Client: The target is a GGDEF domain-containing protein from Actinomycetota: MNSSNFSHDGIHDTFTNLAAPNYFYEELNRLIARYERSRTQFRILNIAFIDIKSGHKSEILEMAALLRSVLRGEDLAARLGEYEFGLLINGSEYESLAQRIEENWFNSVGAKVRLSFKYGEPEDGKSALLLLNKMDE

The starting nanobody, numbered sequentially, is: QVQLQESGGGLVQSGGSLRLSCAASRNISDLFSVGWYRQAPGNQRELVASIVSAGITKYVDSVKGRFTISRDIAENTVYLQMNSLNPEDTAVYYCKGLKLTGKGDYDYWGKGTQVTVSS

The predicted pose of the binder on its target:
Amino acid sequence: MNSSNFSHDGIHDTFTNLAAPNYFYEELNRLIARYERSRTQFRILNIAFIDIKSGHKSEILEMAALLRSVLRGEDLAARLGEYEFGLLINGSEYESLAQRIEENWFNSVGAKVRLSFKYGEPEDGKSALLLLNKMDE
Amino acid sequence: QVQLQESGGGLVQSGGSLRLSCAASRNISDLFSVGWYRQAPGNQRELVASIVSAGITKYVDSVKGRFTISRDIAENTVYLQMNSLNPEDTAVYYCKGLKLTGKGDYDYWGKGTQVTVSS
């Protein structure tokens, strides 16, 4: 995980107003604990821009707007790095959301900025760090 | 519900210019994107230009360099400036708004405005 664009307040990223990494990790820990107690399902979705070296401020803001629009109130979107976004999705279904994100992104931004998707789900005895590392392989 | 109303169409000579307007009944900032589509007789409706909430624009190749999409958030209006018009640009032009929600995606269409380019 990369936190190079941390906001001063530590709760929200100041550029996008998405959740900051510390808030994301606190929420992920809460969801893991709830899963351990009650098997309440959640999913982790990581989205990154592919083959980007620098710039693309407008595309970063557009991704934030897209995520803010498609997520439900109980879900969380965070900016985890300069070109990296994390989602915590309540429930066990994430494929239709990922498809909506990719299709709307392609229709708005096109091929200029392509997306990488990585997925995770809770596992018994696995910490947030282990789950996130498994998504990266 | 969002209502969209197009204006600014009409008859123009080849090489001329027109500016289309798309006025929204609600804040256009509630829309993820606003786009212009056109449909000539016998053809399918095609995207012409779009602008998304962060200001990124997209154009079909045939209009690049001639058409410019822009928005005025204070006026709740999206514009399409059309320069160097040719008879192949003749069509009904439609404004489309896209609203994304946690429940789904919703399209809103205007009724269209006729653009006719004479030789």

Consultant: Every structure and outcome here is a computed prediction, with no experimental confirmation.

Client: The first mutant has L100R and G104E in the binder's CDR3. L100 packs against target S69, V70 and N104, while G104 grazes target R100. Tell me if this compromises binding.

Consultant: Yes, predicted binding is badly compromised, and no reliable pose emerges. Arginine may be a poor replacement for leucine against a partly hydrophobic helix surface, though either substitution could be responsible.

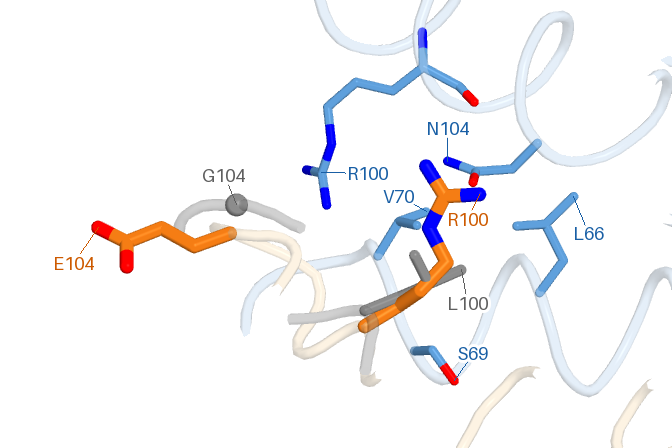
L100R and G104E overlaid on the earlier pose near target S69, V70, R100 and N104, with old side chains gray, new ones orange and target residues blue. Only one of the repeated predictions is pictured each time, with dashes for its possible hydrogen bonds; the text follows the consensus of the predictions, so the two can differ.

Client: A54, in CDR2, touches target L61 and E62, and its backbone hydrogen-bonds to E62. D105, in CDR3, makes a salt bridge with target R100 and a hydrogen bond with target N104. After A54R and D105N, does binding go down?

Consultant: Yes, it is predicted to fall steeply, with no convincing complex. Asparagine lacks the charge for the salt bridge, and arginine may be too large for alanine's place.

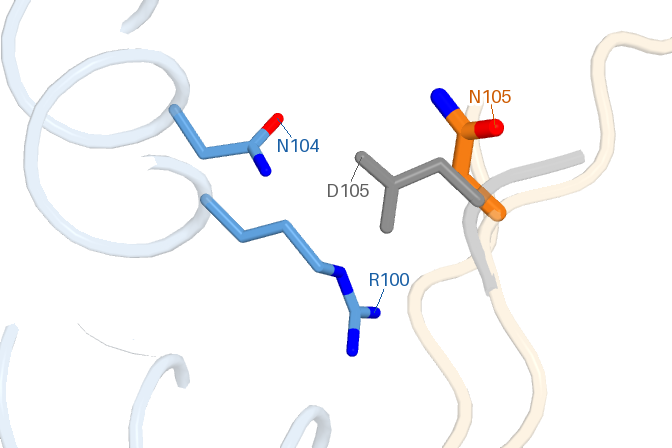
D105N overlaid on the earlier pose beside target R100 and N104.

Client: F32, in CDR1, rests on target E62, L66 and S108, and I56, in CDR2, on target S58, E59 and E62. Are F32Y and I56F bad news?

Consultant: Yes, modelled binding suffers heavily, and the placement becomes uncertain. An added hydroxyl and a rigid ring may be hard to accommodate around target E62.

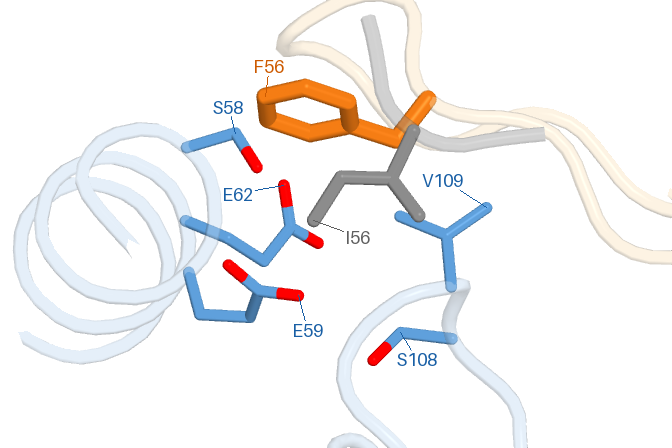
I56F near target S58, E59 and E62.

Client: S53, in CDR2, hydrogen-bonds to target E62, and the backbone of T101, in CDR3, to target R100. Tell me if S53G with T101R weakens binding.

Consultant: It does, severely, in the prediction, which finds no dependable pose. Glycine may loosen CDR2, and arginine may be unwelcome near the target's own positive charge.

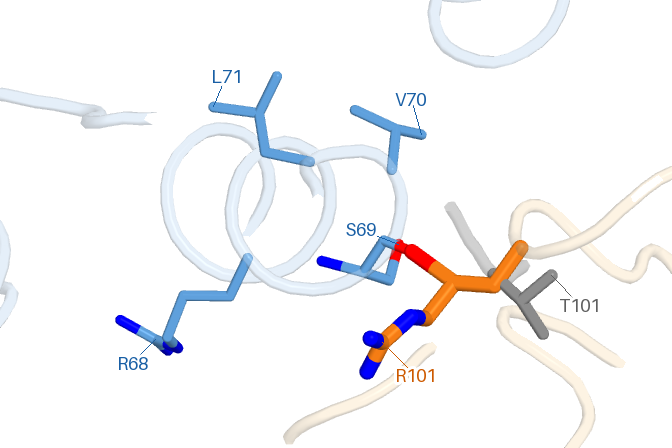
T101R near target R68, S69, V70 and L71.

Client: G104 skims target R100, and D105 holds target R100 and N104. Does binding drop after G104S and D105F?

Consultant: Yes, the computed drop is large, and docking is unreliable. Phenylalanine cannot supply aspartate's salt bridge or side-chain hydrogen bond, a plausible cause, although losing glycine's flexibility could contribute.

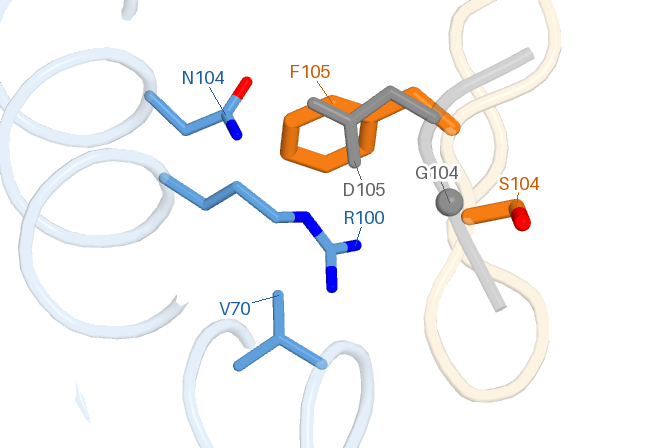
G104S and D105F overlaid on the earlier pose near target V70, R100 and N104.

Client: S53 has its hydrogen bond to target E62, and G102, in CDR3, only brushes target S69 through R72 and R100. Are S53V and G102P bad news?

Consultant: No, good news: predicted binding rises, and this mutant becomes the current lead. V53 gives up the hydrogen bond and just grazes target E62 and A65. P102 packs against target V70, L71 and R72, and its backbone bonds to target R100. Proline probably adds contact surface while stiffening the loop, but its share cannot be separated from valine's.

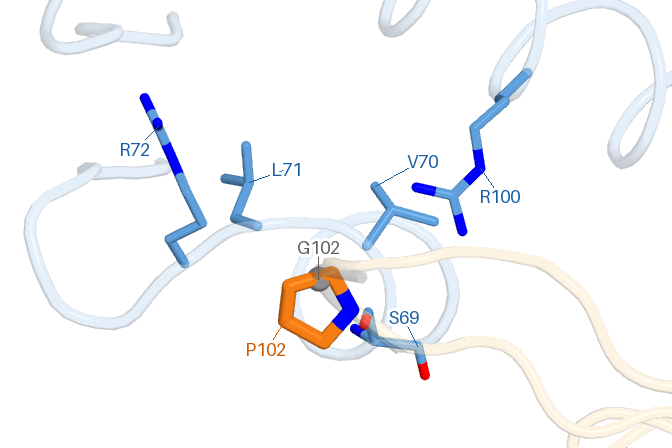
G102P beside target V70, L71, R72 and R100.

Client: In the current lead, F32 touches target E62 and L66, and V52, in CDR2, target E62 and S108. L100 lies on target S69, V70 and N104, and P102 has the contacts you describe. Tell me if F32Y, V52H, L100F and P102W compromise binding.

Consultant: Yes, predicted binding is far weaker, with no trustworthy pose. Every replacement is larger, so crowding is plausible, and proline's restraint on the loop is gone.

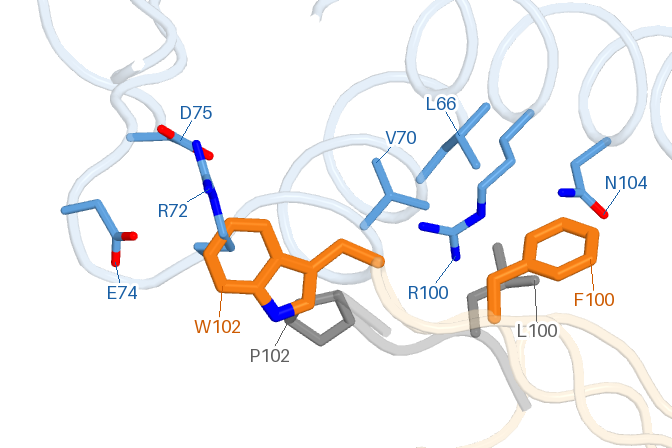
L100F and P102W overlaid on the earlier pose near target L66, V70, R72 and R100.

Client: F32 leans on target E62 and L66, and D105 bonds to target R100 and N104. After F32M and D105E, does binding go down?

Consultant: Yes, sharply in the prediction, and the complex is poorly defined. Both substitutions keep the general chemistry, so shape may matter: methionine lacks the flat ring, and glutamate carries its charge farther out.

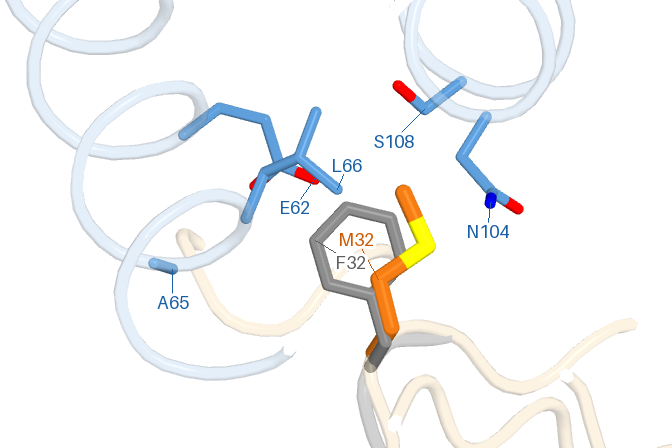
F32M overlaid on the earlier pose near target E62, A65 and L66.

Client: V53 grazes target E62 and A65, L100 covers target S69, V70 and N104, and T101 and D105 both hold target R100. Are V53Q, L100N, T101V and D105E bad news?

Consultant: Yes, expected binding suffers greatly, and no clear pose remains. Losing leucine's hydrophobic surface while lengthening the acid could undo CDR3's grip, but no single cause stands out.

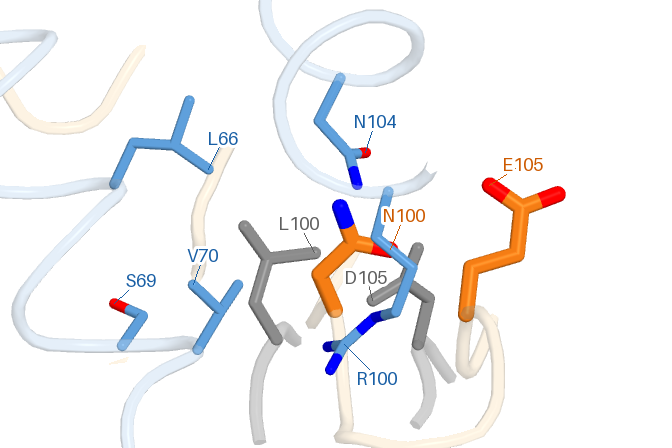
L100N and D105E overlaid on the earlier pose near target S69, V70, R100 and N104.

Client: A54 sits against target L61 and E62, bonding to E62 through its backbone, and L100 against target S69, V70 and N104. Tell me if A54V with L100F hurts binding.

Consultant: It does, by a wide predicted margin, though this mutant still has a pose. F100 keeps leucine's contacts and adds target L66, but V54 loses the hydrogen bond and barely reaches target L61 and A65. Binder F32 and V52 leave target E62, and V52 also leaves target S108. Binder K58 gains a salt bridge to target E62, and both K58 and F32 reach target V109. The extra bulk seems to shift the binder, and the new contacts apparently do not compensate.

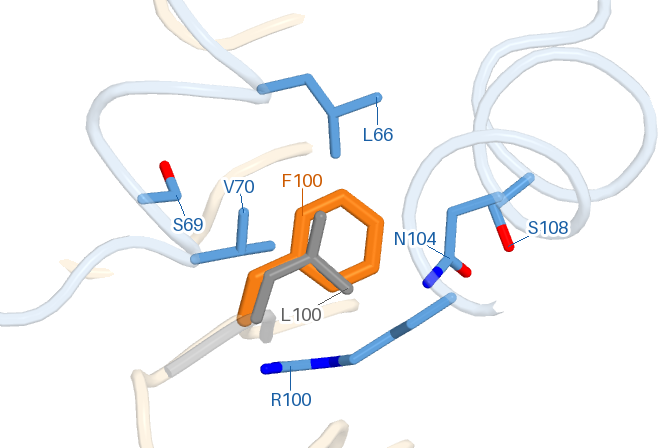
L100F near target L66, S69, V70 and N104.

Client: V52 touches target E62 and S108, and T101's backbone bonds to target R100. Does binding fall after V52Y and T101I?

Consultant: Yes, it is computed to fall a long way, without a credible pose. Tyrosine may overfill valine's space. Isoleucine could still make the backbone bond, so the contacts say little about its role.

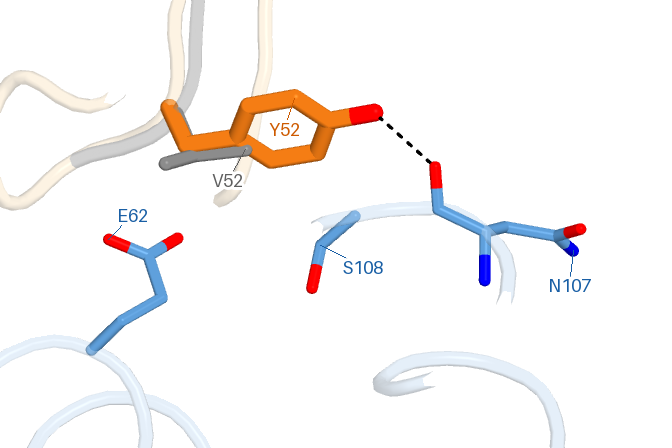
V52Y near target E62, N107 and S108.

Client: F32 meets target E62 and L66, and T57, in CDR2, grazes target K112. L100 packs against target S69, V70 and N104, and T101 bonds to target R100. Are F32Y, T57V, L100P and T101V bad news?

Consultant: Yes, predicted binding suffers badly, and the placement is doubtful. Proline at binder position 100 removes a backbone NH and shortens the side chain, possibly distorting CDR3, but the other substitutions may matter too.

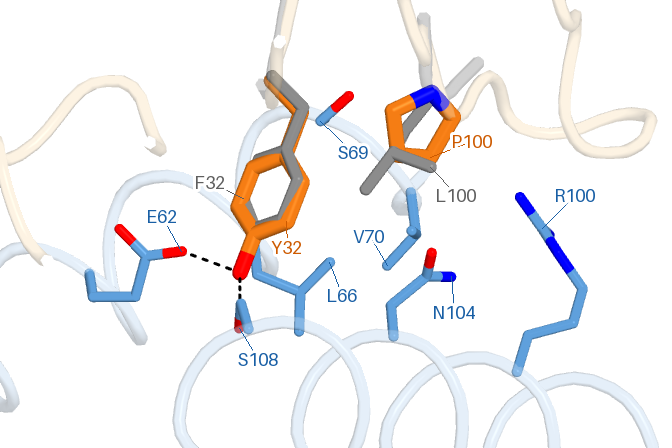
F32Y and L100P near target E62, L66, S69, V70 and N104.

Client: V52 rests on target E62 and S108, and L100 on target S69, V70 and N104. Tell me if V52R and L100S compromise binding.

Consultant: Yes, heavily in the prediction, which settles on no pose. Arginine could in principle pair with target E62 but may not fit, and serine offers little of leucine's packing surface.

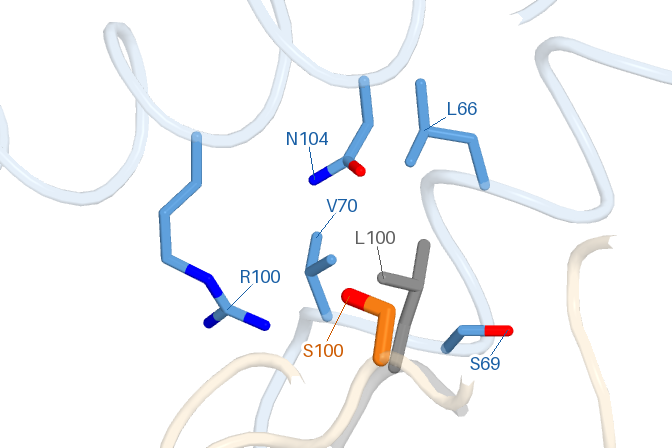
L100S overlaid on the earlier pose near target L66, S69, V70 and N104.

Client: V53 lightly touches target E62 and A65, and D105 pairs with target R100 and N104. After V53R and D105H, does binding go down?

Consultant: Yes, modelled binding drops steeply, with no firm placement. Histidine removes the negative charge facing target R100, and arginine may crowd CDR2. Every replacement of D105 so far fares poorly, although always alongside other substitutions.

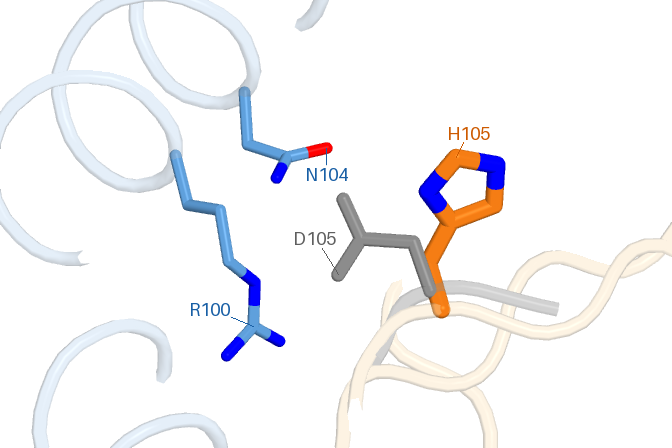
D105H overlaid on the earlier pose beside target R100 and N104.

Client: F32 packs against target E62 and L66, and T101 has its backbone bond to target R100. Are F32W and T101I bad news?

Consultant: Yes, predicted binding is much worse, and the pose is unresolved. Tryptophan may be too wide here, but T101I also appears in an earlier weak mutant, so the ring cannot take sole blame.

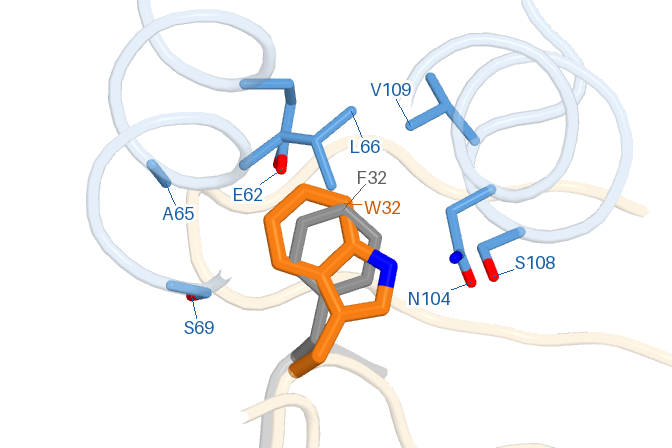
F32W near target E62, A65, L66 and S108.

Client: S33, in CDR1, has no steady target contact, and K58, in CDR2, hydrogen-bonds to the backbone of target N107. Tell me if S33V with K58R compromises binding.

Consultant: It doesn't; predicted binding strengthens greatly, making this the current lead. V33 packs against target S108, while R58 keeps the N107 bond and adds packing with target V109. The backbones of binder G55 and I56 gain hydrogen bonds to target E62, although F32 leaves E62 and P102 loses its bond to target R100. Together, the new side chains probably seat the binder better against the end of that target helix.

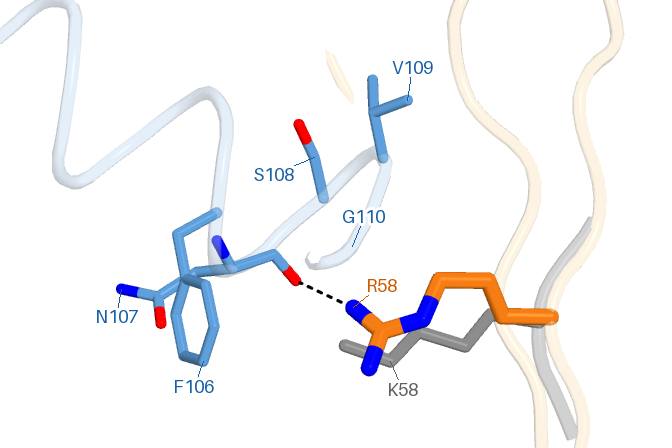
K58R beside target N107, S108 and V109.

Client: V52 touches target E62 and S108, A54 target L61 and E62, and I56 target S58, E59 and E62. The backbones of A54 and I56 also bond to E62. Binder D107, in CDR3, has no steady contact. After V52T, A54T, I56M and D107N, does binding go down?

Consultant: No, it is predicted to go up, and this mutant becomes the current lead. T52 and T54 both hydrogen-bond to target E62 and pack against it, and T52 also touches target V109. M56 rests on target E59, while binder N107 stays free of steady contacts. Binder F32 trades target S108 for V109, R58 reaches target G110, and G55 loses its E62 bond. Small hydroxyl-bearing side chains plausibly suit the carboxylate, though no substitution is isolated.

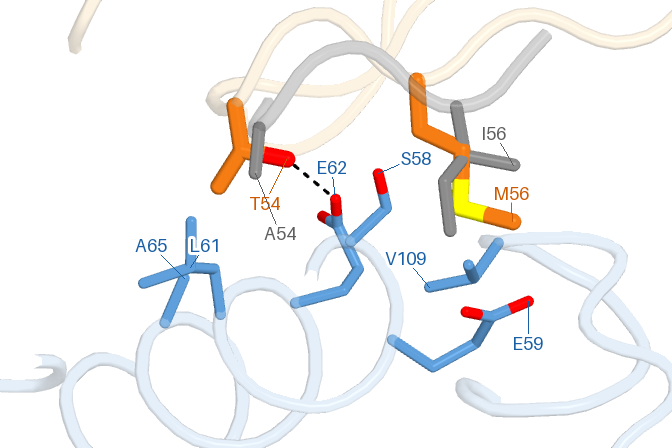
A54T and I56M near target E59, L61 and E62.

Client: Which design is best overall, and what does this target want?

Consultant: That last mutant, with a confidently modelled interface and far better predicted binding than the start. It carries S33V, V52T, S53V, A54T, I56M, K58R, G102P and D107N: QVQLQESGGGLVQSGGSLRLSCAASRNISDLFVVGWYRQAPGNQRELVASITVTGMTRYVDSVKGRFTISRDIAENTVYLQMNSLNPEDTAVYYCKGLKLTPKGDYNYWGKGTQVTVSS

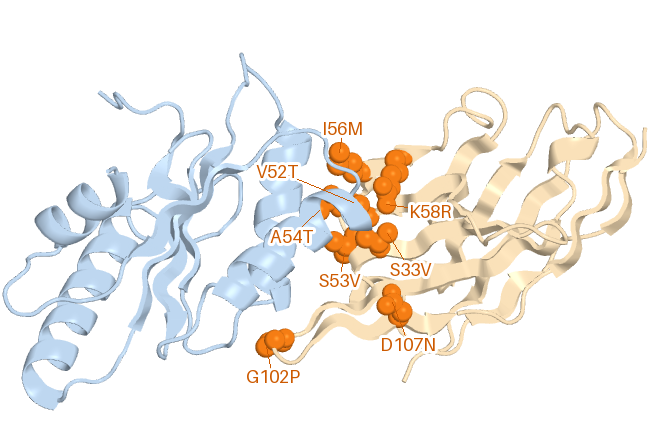
The final complex, with the target pale blue, the binder pale orange and side chains that differ from the start as orange spheres.

Consultant: The predictions favor small hydrogen-bond donors at binder positions 52 and 54 around target E62, with a flexible methionine at 56 against target E59. They favor valine at 33 against target S108, and arginine at 58, bonding to the backbone of target N107 and S108. Binder F32 supplies hydrophobic packing on target A65, L66 and V109.

In CDR3, they favor leucine at 100 against target S69, V70 and N104, and proline at 102 against target V70, L71 and R72. Target R100 is held by the backbones of binder T101 and G104 and by the short acid D105, which also bonds to target N104.

They disfavor bulky side chains at binder positions 52 to 54, and replacing F32, L100, T101 or D105. Since the substitutions always come in combination, each individual preference remains an inference.